# Mutating a minibinder against a cytosolic protein from Roseomonas

The target was a cytosolic protein from Roseomonas, with this sequence: MSAVRCFLDLSTAHLSDEDRALLDACAGHDTGEVLCARTPYGWFVFASEERPEISDTLWGLFQAARGQGCEYLLFDRDAPMLEDFATFEWNA

The 70-residue minibinder started from this sequence: SMYTIVSLEKDGRVFVLIVPGDLDKEEAEEEMEKIYDEVVEEFGEEILNNEPNLMVHLMAKFYERVLKGQ

Predicted structure:
């Protein structure tokens, strides 16, 4: 029986500098607090059901993704922002 | 809005991606299989026991090479 996996595509603007640093530290490894990998313009992240040691903001995004049936998040510079979630400053 | 269905069946699993755009399905599926083999070689067969870890690495490479390949 095939399994379907979905991801929520959203802007990297939702990641604070601390969230980005955490994802960079976890990326590219087969273990870690957050399972994720670096992409050219962001991160592809597993939205775990149990809360890891992450910010309230990032945890809220995990929950938003899973609430829509998505087990993963694609943070992408060019993706839309979610209205109900915080964004963080950048140079634009 | 056009989209392409890309699938891979390997090691008792079926992966199905629905991606935006009019991709060459056969070419995308060939690349996904190469990427799968690369990830398993890079991280070892133990990655197959942690599907989320496998998926994030597969999708990162697929995104880079197929979706954003510029």
């Amino acid at each position: 029986m095939s399994a379907v996996r979905c991801f929520l595509d959203l802007s990297t603007a939702h990641l604070s500098d601390e969230d980005r640093a955490l994802l960079d530290a976890c990326a590219g490894h087969d273990t870690g607090e957050v399972l994720c990998a670096r992409t050219p313009y962001g991160w592809f992240v597993f939205a775990s059901e149990e809360r890891p040691e992450i910010s309230d903001t990032l945890w809220g995004l995990f929950q938003a993704a899973r609430g829509q049936g998505c087990e993963y998040l694609l943070f992408d510079r060019d993706a839309p922002m979610l209205e109900d979630f915080a964004t963080f400053e950048w140079n634009a | 809005s056009m989209y392409t269905i890309v699938s891979l069946e390997k090691d008792g699993r079926v992966f199905v991606l629905i991606v935006p755009g009019d991709l060459d399905k056969e070419e995308a599926e060939e690349e996904m299989e190469k990427i799968y083999d690369e990830v398993v070689e890079e991280f070892g067969e133990e990655i197959l026991n942690n599907e989320p870890n496998l998926m994030v690495h597969l999708m990162a490479k697929f995104y880079e090479r197929v979706l954003k390949g510029q």

All structures and mutation effects described here were computational predictions, not measurements.

## N53→F

The first mutant, N53→F in the binder's third helix, was more likely to bind, by the model. The starting design could not be placed reliably on the target, whereas the phenylalanine settled against target residues G28, H29, D30 and L35. Its broad ring probably anchored the binder to this loop as the small, polar asparagine could not. This mutant became the parent.

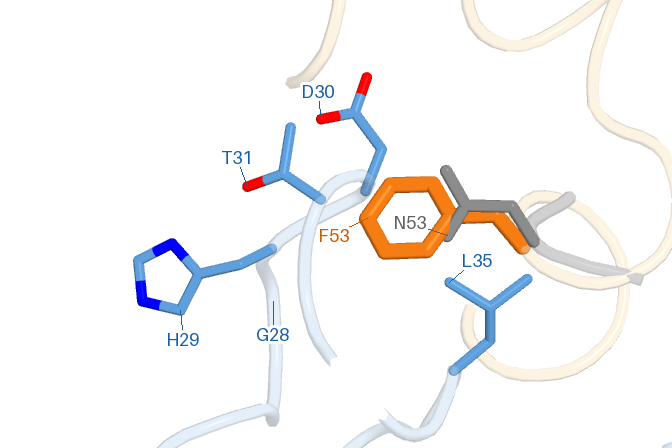
N53→F, with the old side chain in gray, the new one in orange, and target residues G28, H29, D30, T31 and L35 in blue. Only one of the repeated predictions is pictured each time, with dashes for its possible hydrogen bonds; a bond that most other predictions lack is treated as absent in the text.

## E64→D

Further along that helix, E64→D left predicted binding essentially unchanged. Both acids rested against the target's P40, so this contact seemed to tolerate a shorter side chain. The binder's M55 lost touch with target R5, at no evident cost. The parent kept E64.

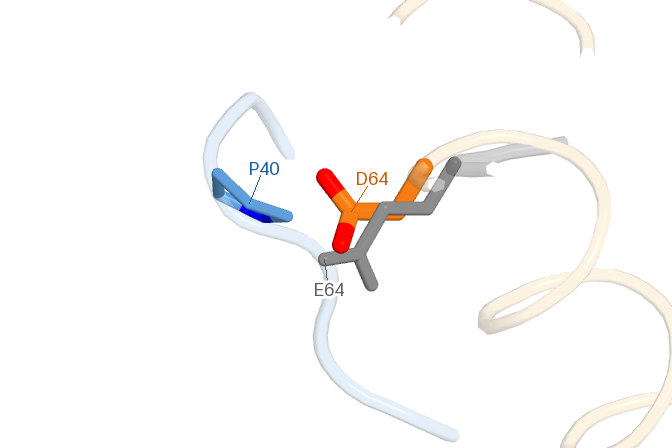
E64→D beside the target's P40.

## Y63→H

Next door, Y63→H improved predicted binding. Tyrosine had lain against the target's L74 and hydrogen-bonded to its D76. Histidine did both and also met target Y41 and F44, which suggested that the smaller ring fitted better while preserving the polar interaction. H63 was carried forward.

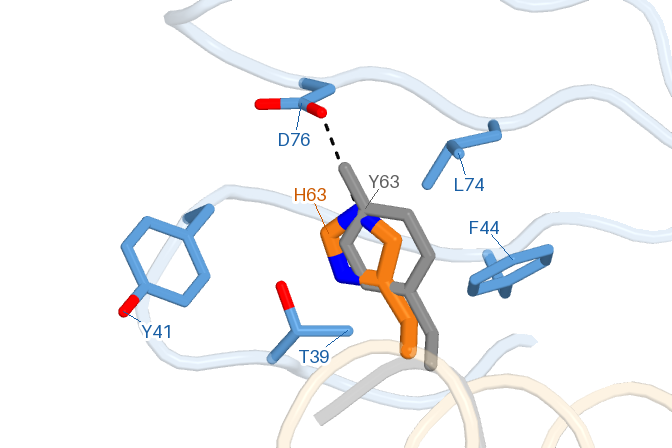
Y63→H among target residues T39, Y41, F44, L74 and D76.

## L17→M

In the binder's second strand, L17→M made no appreciable difference to predicted binding. Leucine had made no consistent contact with the target, and methionine only grazed its R5. In this pose the position apparently lay too far out to matter, and the parent was retained.

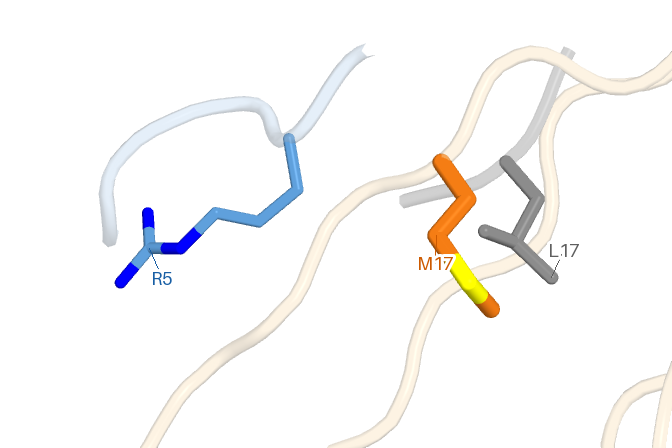
L17→M near the target's R5.

## F53→E

Back on the third helix, F53→E made predicted binding far weaker. Of the target loop that the ring had covered, glutamate touched only D30, setting negative charge beside negative charge. The binder's H57 also left target A37, and its H63 left target F44. Repulsion probably compounded the loss of packing, and the mutation was discarded.

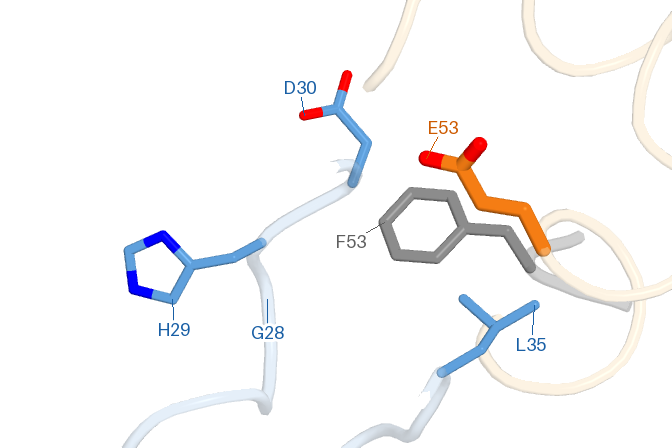
F53→E with target residues G28, H29, D30 and L35.

## F53→T

The F53→T mutant was much less likely to bind, by the model. Like the starting design, it had no dependable placement on the target, so there were no new contacts to interpret. Threonine is uncharged, which suggested that losing the ring was damaging even without repulsion. F53 stayed.

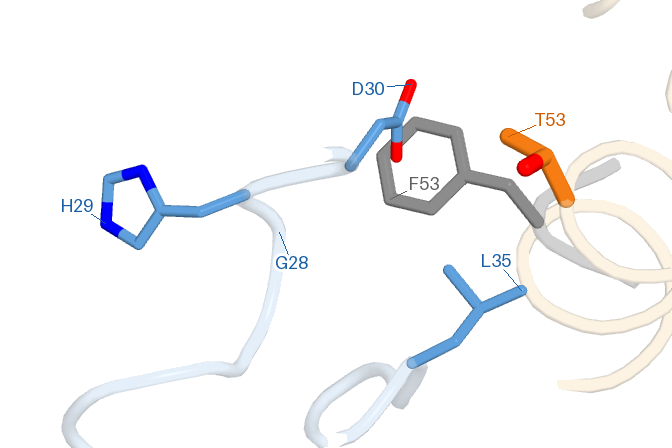
F53→T and the target's G28, H29, D30 and L35.

## F53→K

With F53→K, predicted binding was sharply reduced. Lysine formed a salt bridge with the target's D30 and reached its L35, but left G28 and H29 uncovered. The binder's V56 shifted from target V45 to L35, while its H57 and H63 lost target A37 and F44, respectively. A complementary charge seemed a poor substitute for a flat ring, and the parent stood.

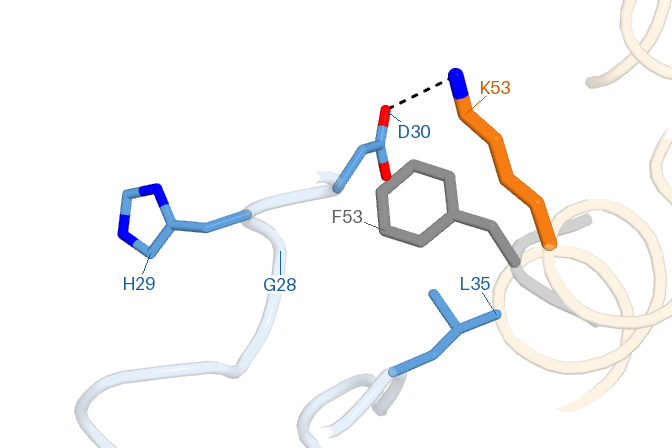
F53→K alongside target residues G28, H29, D30 and L35.

## P52→V

One position earlier, P52→V was expected to give a weaker binder. Proline had leaned on the target's F46, and valine touched both F46 and L35. However, the binder's F53 came off L35, and its V56 came off target V45 and F46. Valine may have gained its contact by displacing more useful neighbors, and P52 was kept.

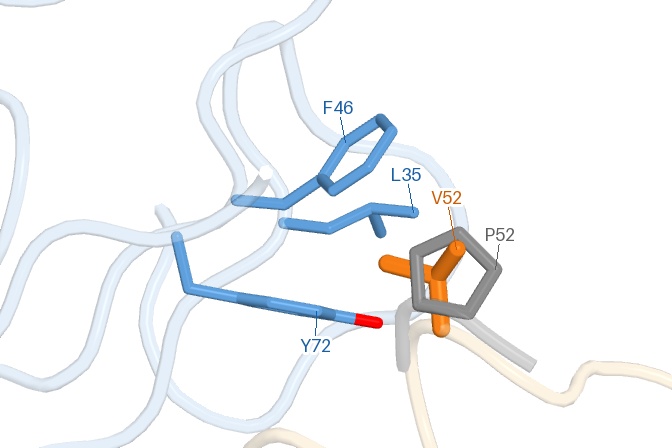
P52→V with the target's L35, F46 and Y72.

## F53→L

The F53→L mutant was far inferior by the score. Leucine held on to target D30 and L35 but missed G28 and H29, and a new backbone hydrogen bond between binder V14 and target A3 did not compensate. Hydrophobicity alone therefore looked insufficient, since only phenylalanine had spanned the loop. It remained in the parent.

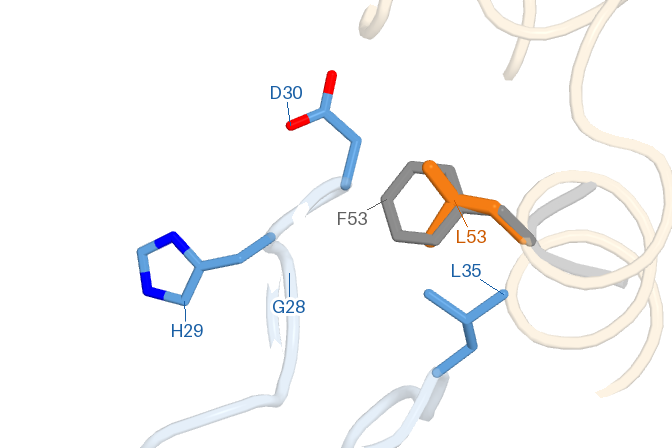
F53→L beside target residues G28, H29, D30 and L35.

## H57→T

A helical turn along, H57→T greatly weakened predicted binding. Histidine had sat against the target's A37, which the shorter threonine scarcely reached. Binder H63 also lost target L74, although binder N50 gained a hydrogen bond to the backbone of target D30. Lost reach was a plausible cause, perhaps worsened by threonine's low preference for helices. The mutation was dropped.

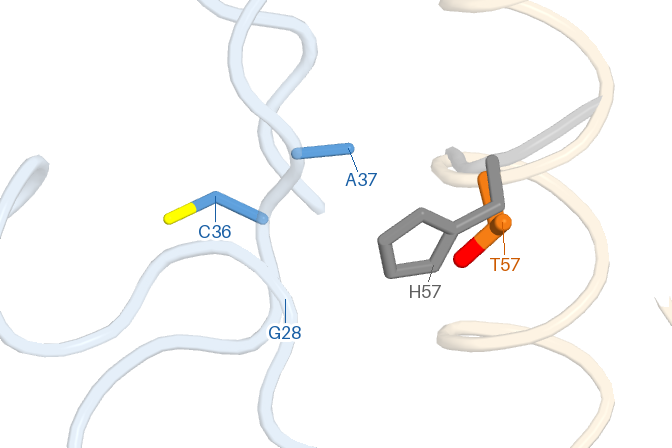
H57→T near the target's G28, C36 and A37.

## M55→V

Predicted binding was reduced by M55→V, in the same helix. Methionine had stretched across the target's R5 and Y72, whereas valine met only Y72. Binder M59 also separated from target F7, and binder H63 from target F44, so the short, branched side chain may have altered how the helix sat. The parent kept M55.

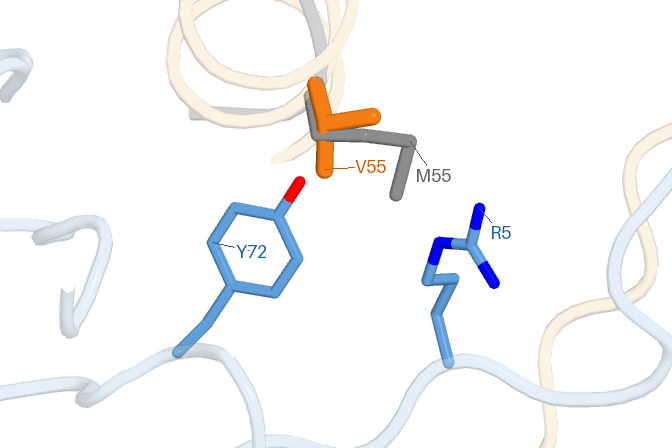
M55→V with target residues R5 and Y72.

## H63→N

The H63→N mutant was less likely to bind, by the model. Histidine's packing against target Y41, F44 and L74 and its hydrogen bond to D76 gave way to glancing contacts with T39, P40, L74 and D76. Binder F53 and M55 also lost target L35 and R5, respectively. A polar group without a ring apparently could not fill this site, and H63 stayed.

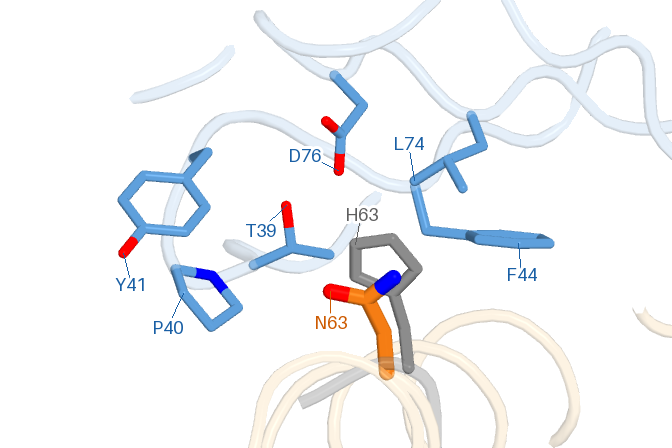
H63→N amid the target's T39, P40, Y41, F44, L74 and D76.

## V16→R

On the second strand, V16→R made predicted binding stronger. Valine had only brushed the target's R5, while arginine lay along target V4 and made a backbone hydrogen bond with R5. Its neighbors engaged too: binder L17 met R5, and binder I18 met V4 and formed its own backbone hydrogen bond with R5, although binder V14 left target S2.

The benefit seemed to come from pairing the binder's strand with the target's, as no salt bridge to the arginine appeared. This mutant became the parent.

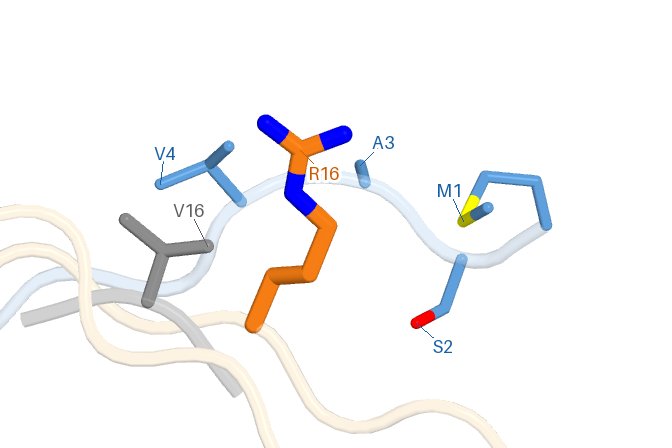
V16→R beside target residues M1, S2, A3 and V4.

## E51→W

In the third helix, E51→W was expected to give a much weaker binder. Glutamate had formed a salt bridge with the target's R5, but tryptophan merely skimmed R5 and Y72. Binder F43 also lost target G28. The added bulk seemed to offer little in exchange for the charge pair, and E51 was retained.

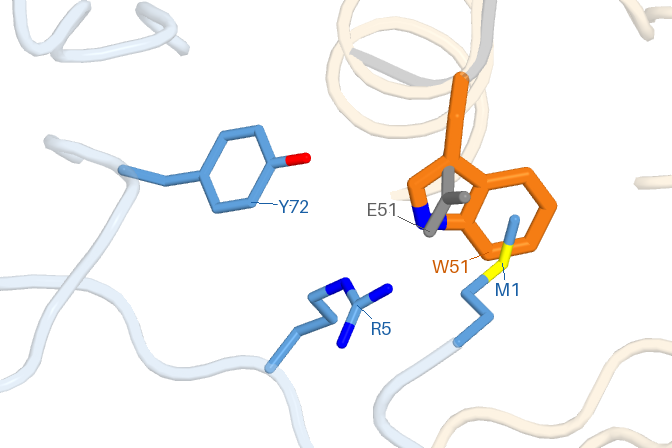
E51→W with the target's M1, R5 and Y72.

## L17→A

The second-strand mutation L17→A reduced predicted binding. In this parent leucine rested on the target's R5, whereas alanine found no lasting contact. Binder R16 also slipped off target V4, and binder I18 lost its backbone hydrogen bond with R5. A sizeable side chain here probably helped hold the strands together, and the alanine was not kept.

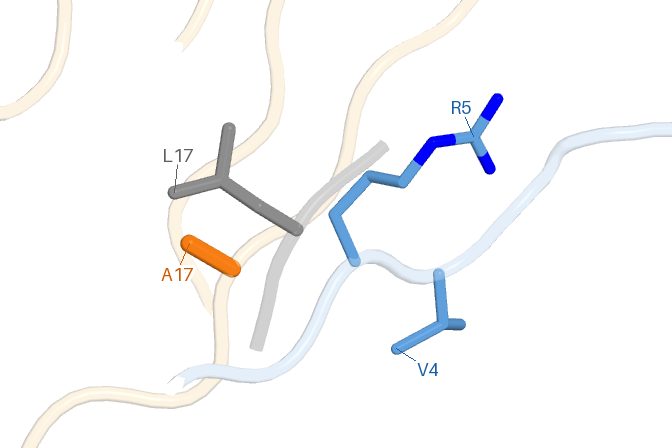
L17→A near target residues V4 and R5.

## H63→E

Predicted binding was far weaker with H63→E in the third helix. The parent's histidine touched target Y41 and L74 and hydrogen-bonded to D76. Glutamate gave these up and brought a like charge close to D76, where it was probably repelled. On the strand, binder R16 and L17 lost their hold on target V4 and R5, though R16 gained a hydrogen bond to target S2. The parent stood.

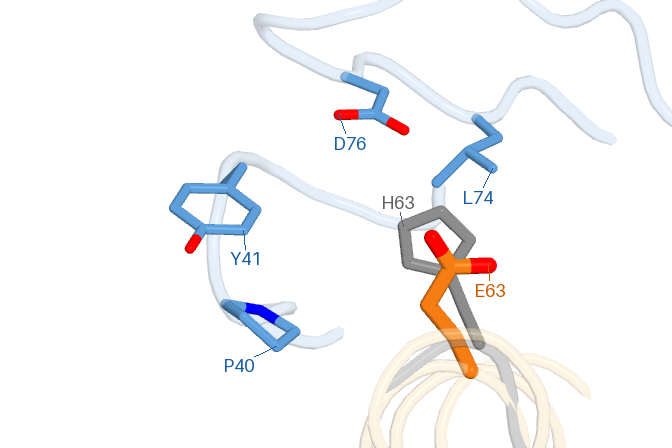
H63→E among the target's P40, Y41, L74 and D76.

## P20→V

The P20→V mutant, altered in the second strand, was inferior by the score. Proline had nestled against the target's F7, as it often does against aromatic rings, but valine made no stable contact. Binder R16 lost target V4 and its backbone bond with R5, and binder L17 also left R5. Proline may thus have helped position the whole strand, and it was kept.

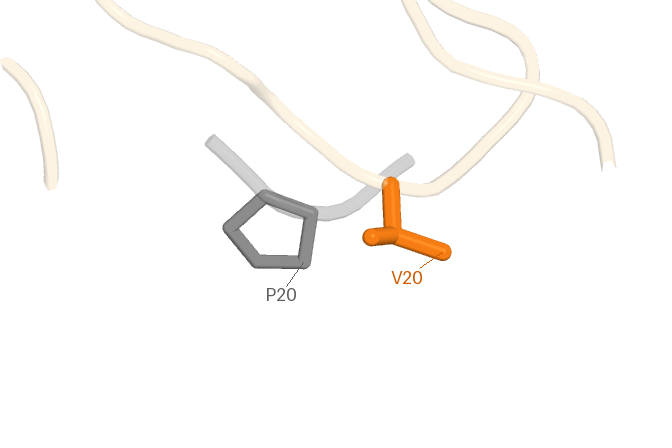
P20→V, with the old binder laid onto the new pose and no target residue near enough to draw.

## L17→M

Made in the parent that now carried R16, L17→M improved predicted binding. Leucine had touched only the target's R5, while the longer, flexible methionine extended across R5, C6 and F7. The same mutation had earlier been neutral, so the strand pairing that came with V16→R had probably brought this surface within reach. M17 was carried forward.

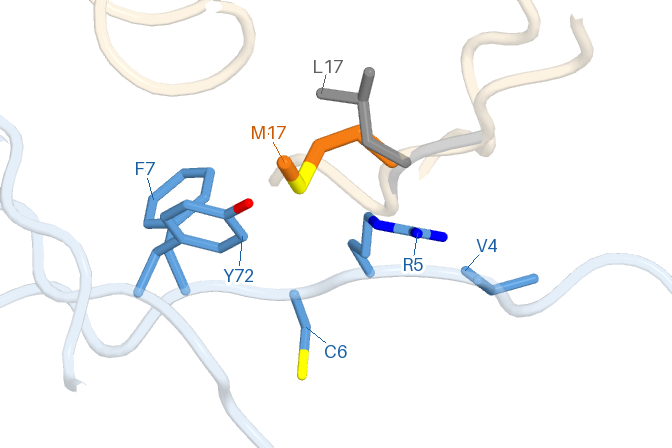
L17→M with target residues V4, R5, C6, F7 and Y72.

## I18→L + L67→M

Together, I18→L + L67→M, in the second strand and third helix, gave stronger predicted binding. L18 preserved isoleucine's backbone hydrogen bond with target R5 and its contact with C6, but gave up V4. M67, like the leucine before it, only grazed target F7. These contacts did not explain the gain, and neither mutation was tested alone. Both were kept.

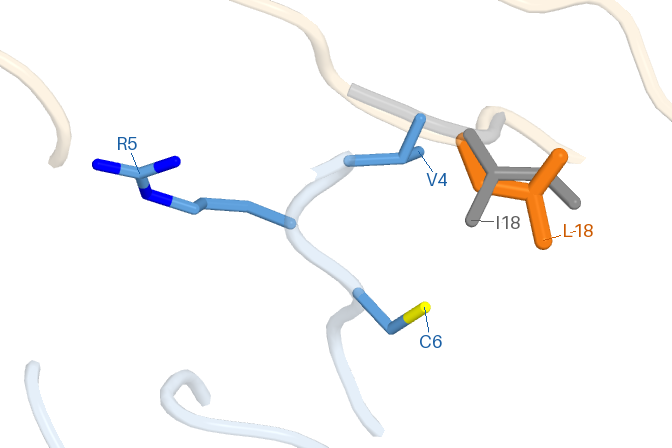
I18→L beside the target's V4, R5 and C6.

## N53→F + Y63→H + V16→R + L17→M + I18→L + L67→M

That mutant was the best design overall, and was expected to be a far stronger binder than the starting design. Its interface was predicted with confidence.

Its sequence was: SMYTIVSLEKDGRVFRMLVPGDLDKEEAEEEMEKIYDEVVEEFGEEILNNEPFLMVHLMAKFHERVMKGQ

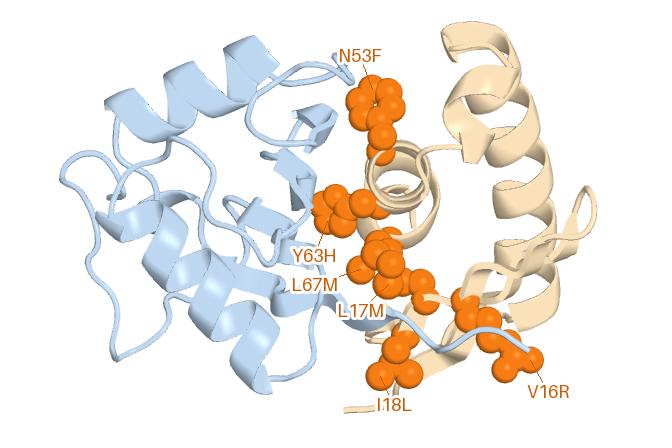
The final complex, with the target in pale blue, the binder in pale orange, and side chains that differ from the start as orange spheres.

## What the predictions favored

The binder's third helix carried much of the interface. The predictions favored phenylalanine at 53, spanning the target's G28, H29, D30 and L35, and histidine at 63, a compact ring able to hydrogen-bond with target D76. They also favored an acid at 51 opposite target R5, proline at 52 against target F46, a long methionine at 55 on target Y72, and histidine at 57 reaching target A37. Binder V56 sat amid target C36, A37, F44, V45, F46 and Y72, and binder K68 formed salt bridges with target D76 and D78, though neither position was mutated.

The binder's second strand supplied the other main surface, pairing with the backbone of target R5 through positions 16 and 18. Here the predictions favored arginine at 16, a long hydrophobic side chain at 17 once the strands had paired, and proline at 20 against target F7. Binder L18 and M67 were supported only as a pair, and position 64 accepted either acid.

The changes to avoid, by these predictions, were acids facing the target's D30 or D76, loss of the ring at binder position 53 or 63, and trading the salt bridge at 51 for bulk. Short side chains at 17, 55 or 57 and valine in place of the prolines at 20 or 52 were also disfavored, each costing contacts beyond its own position.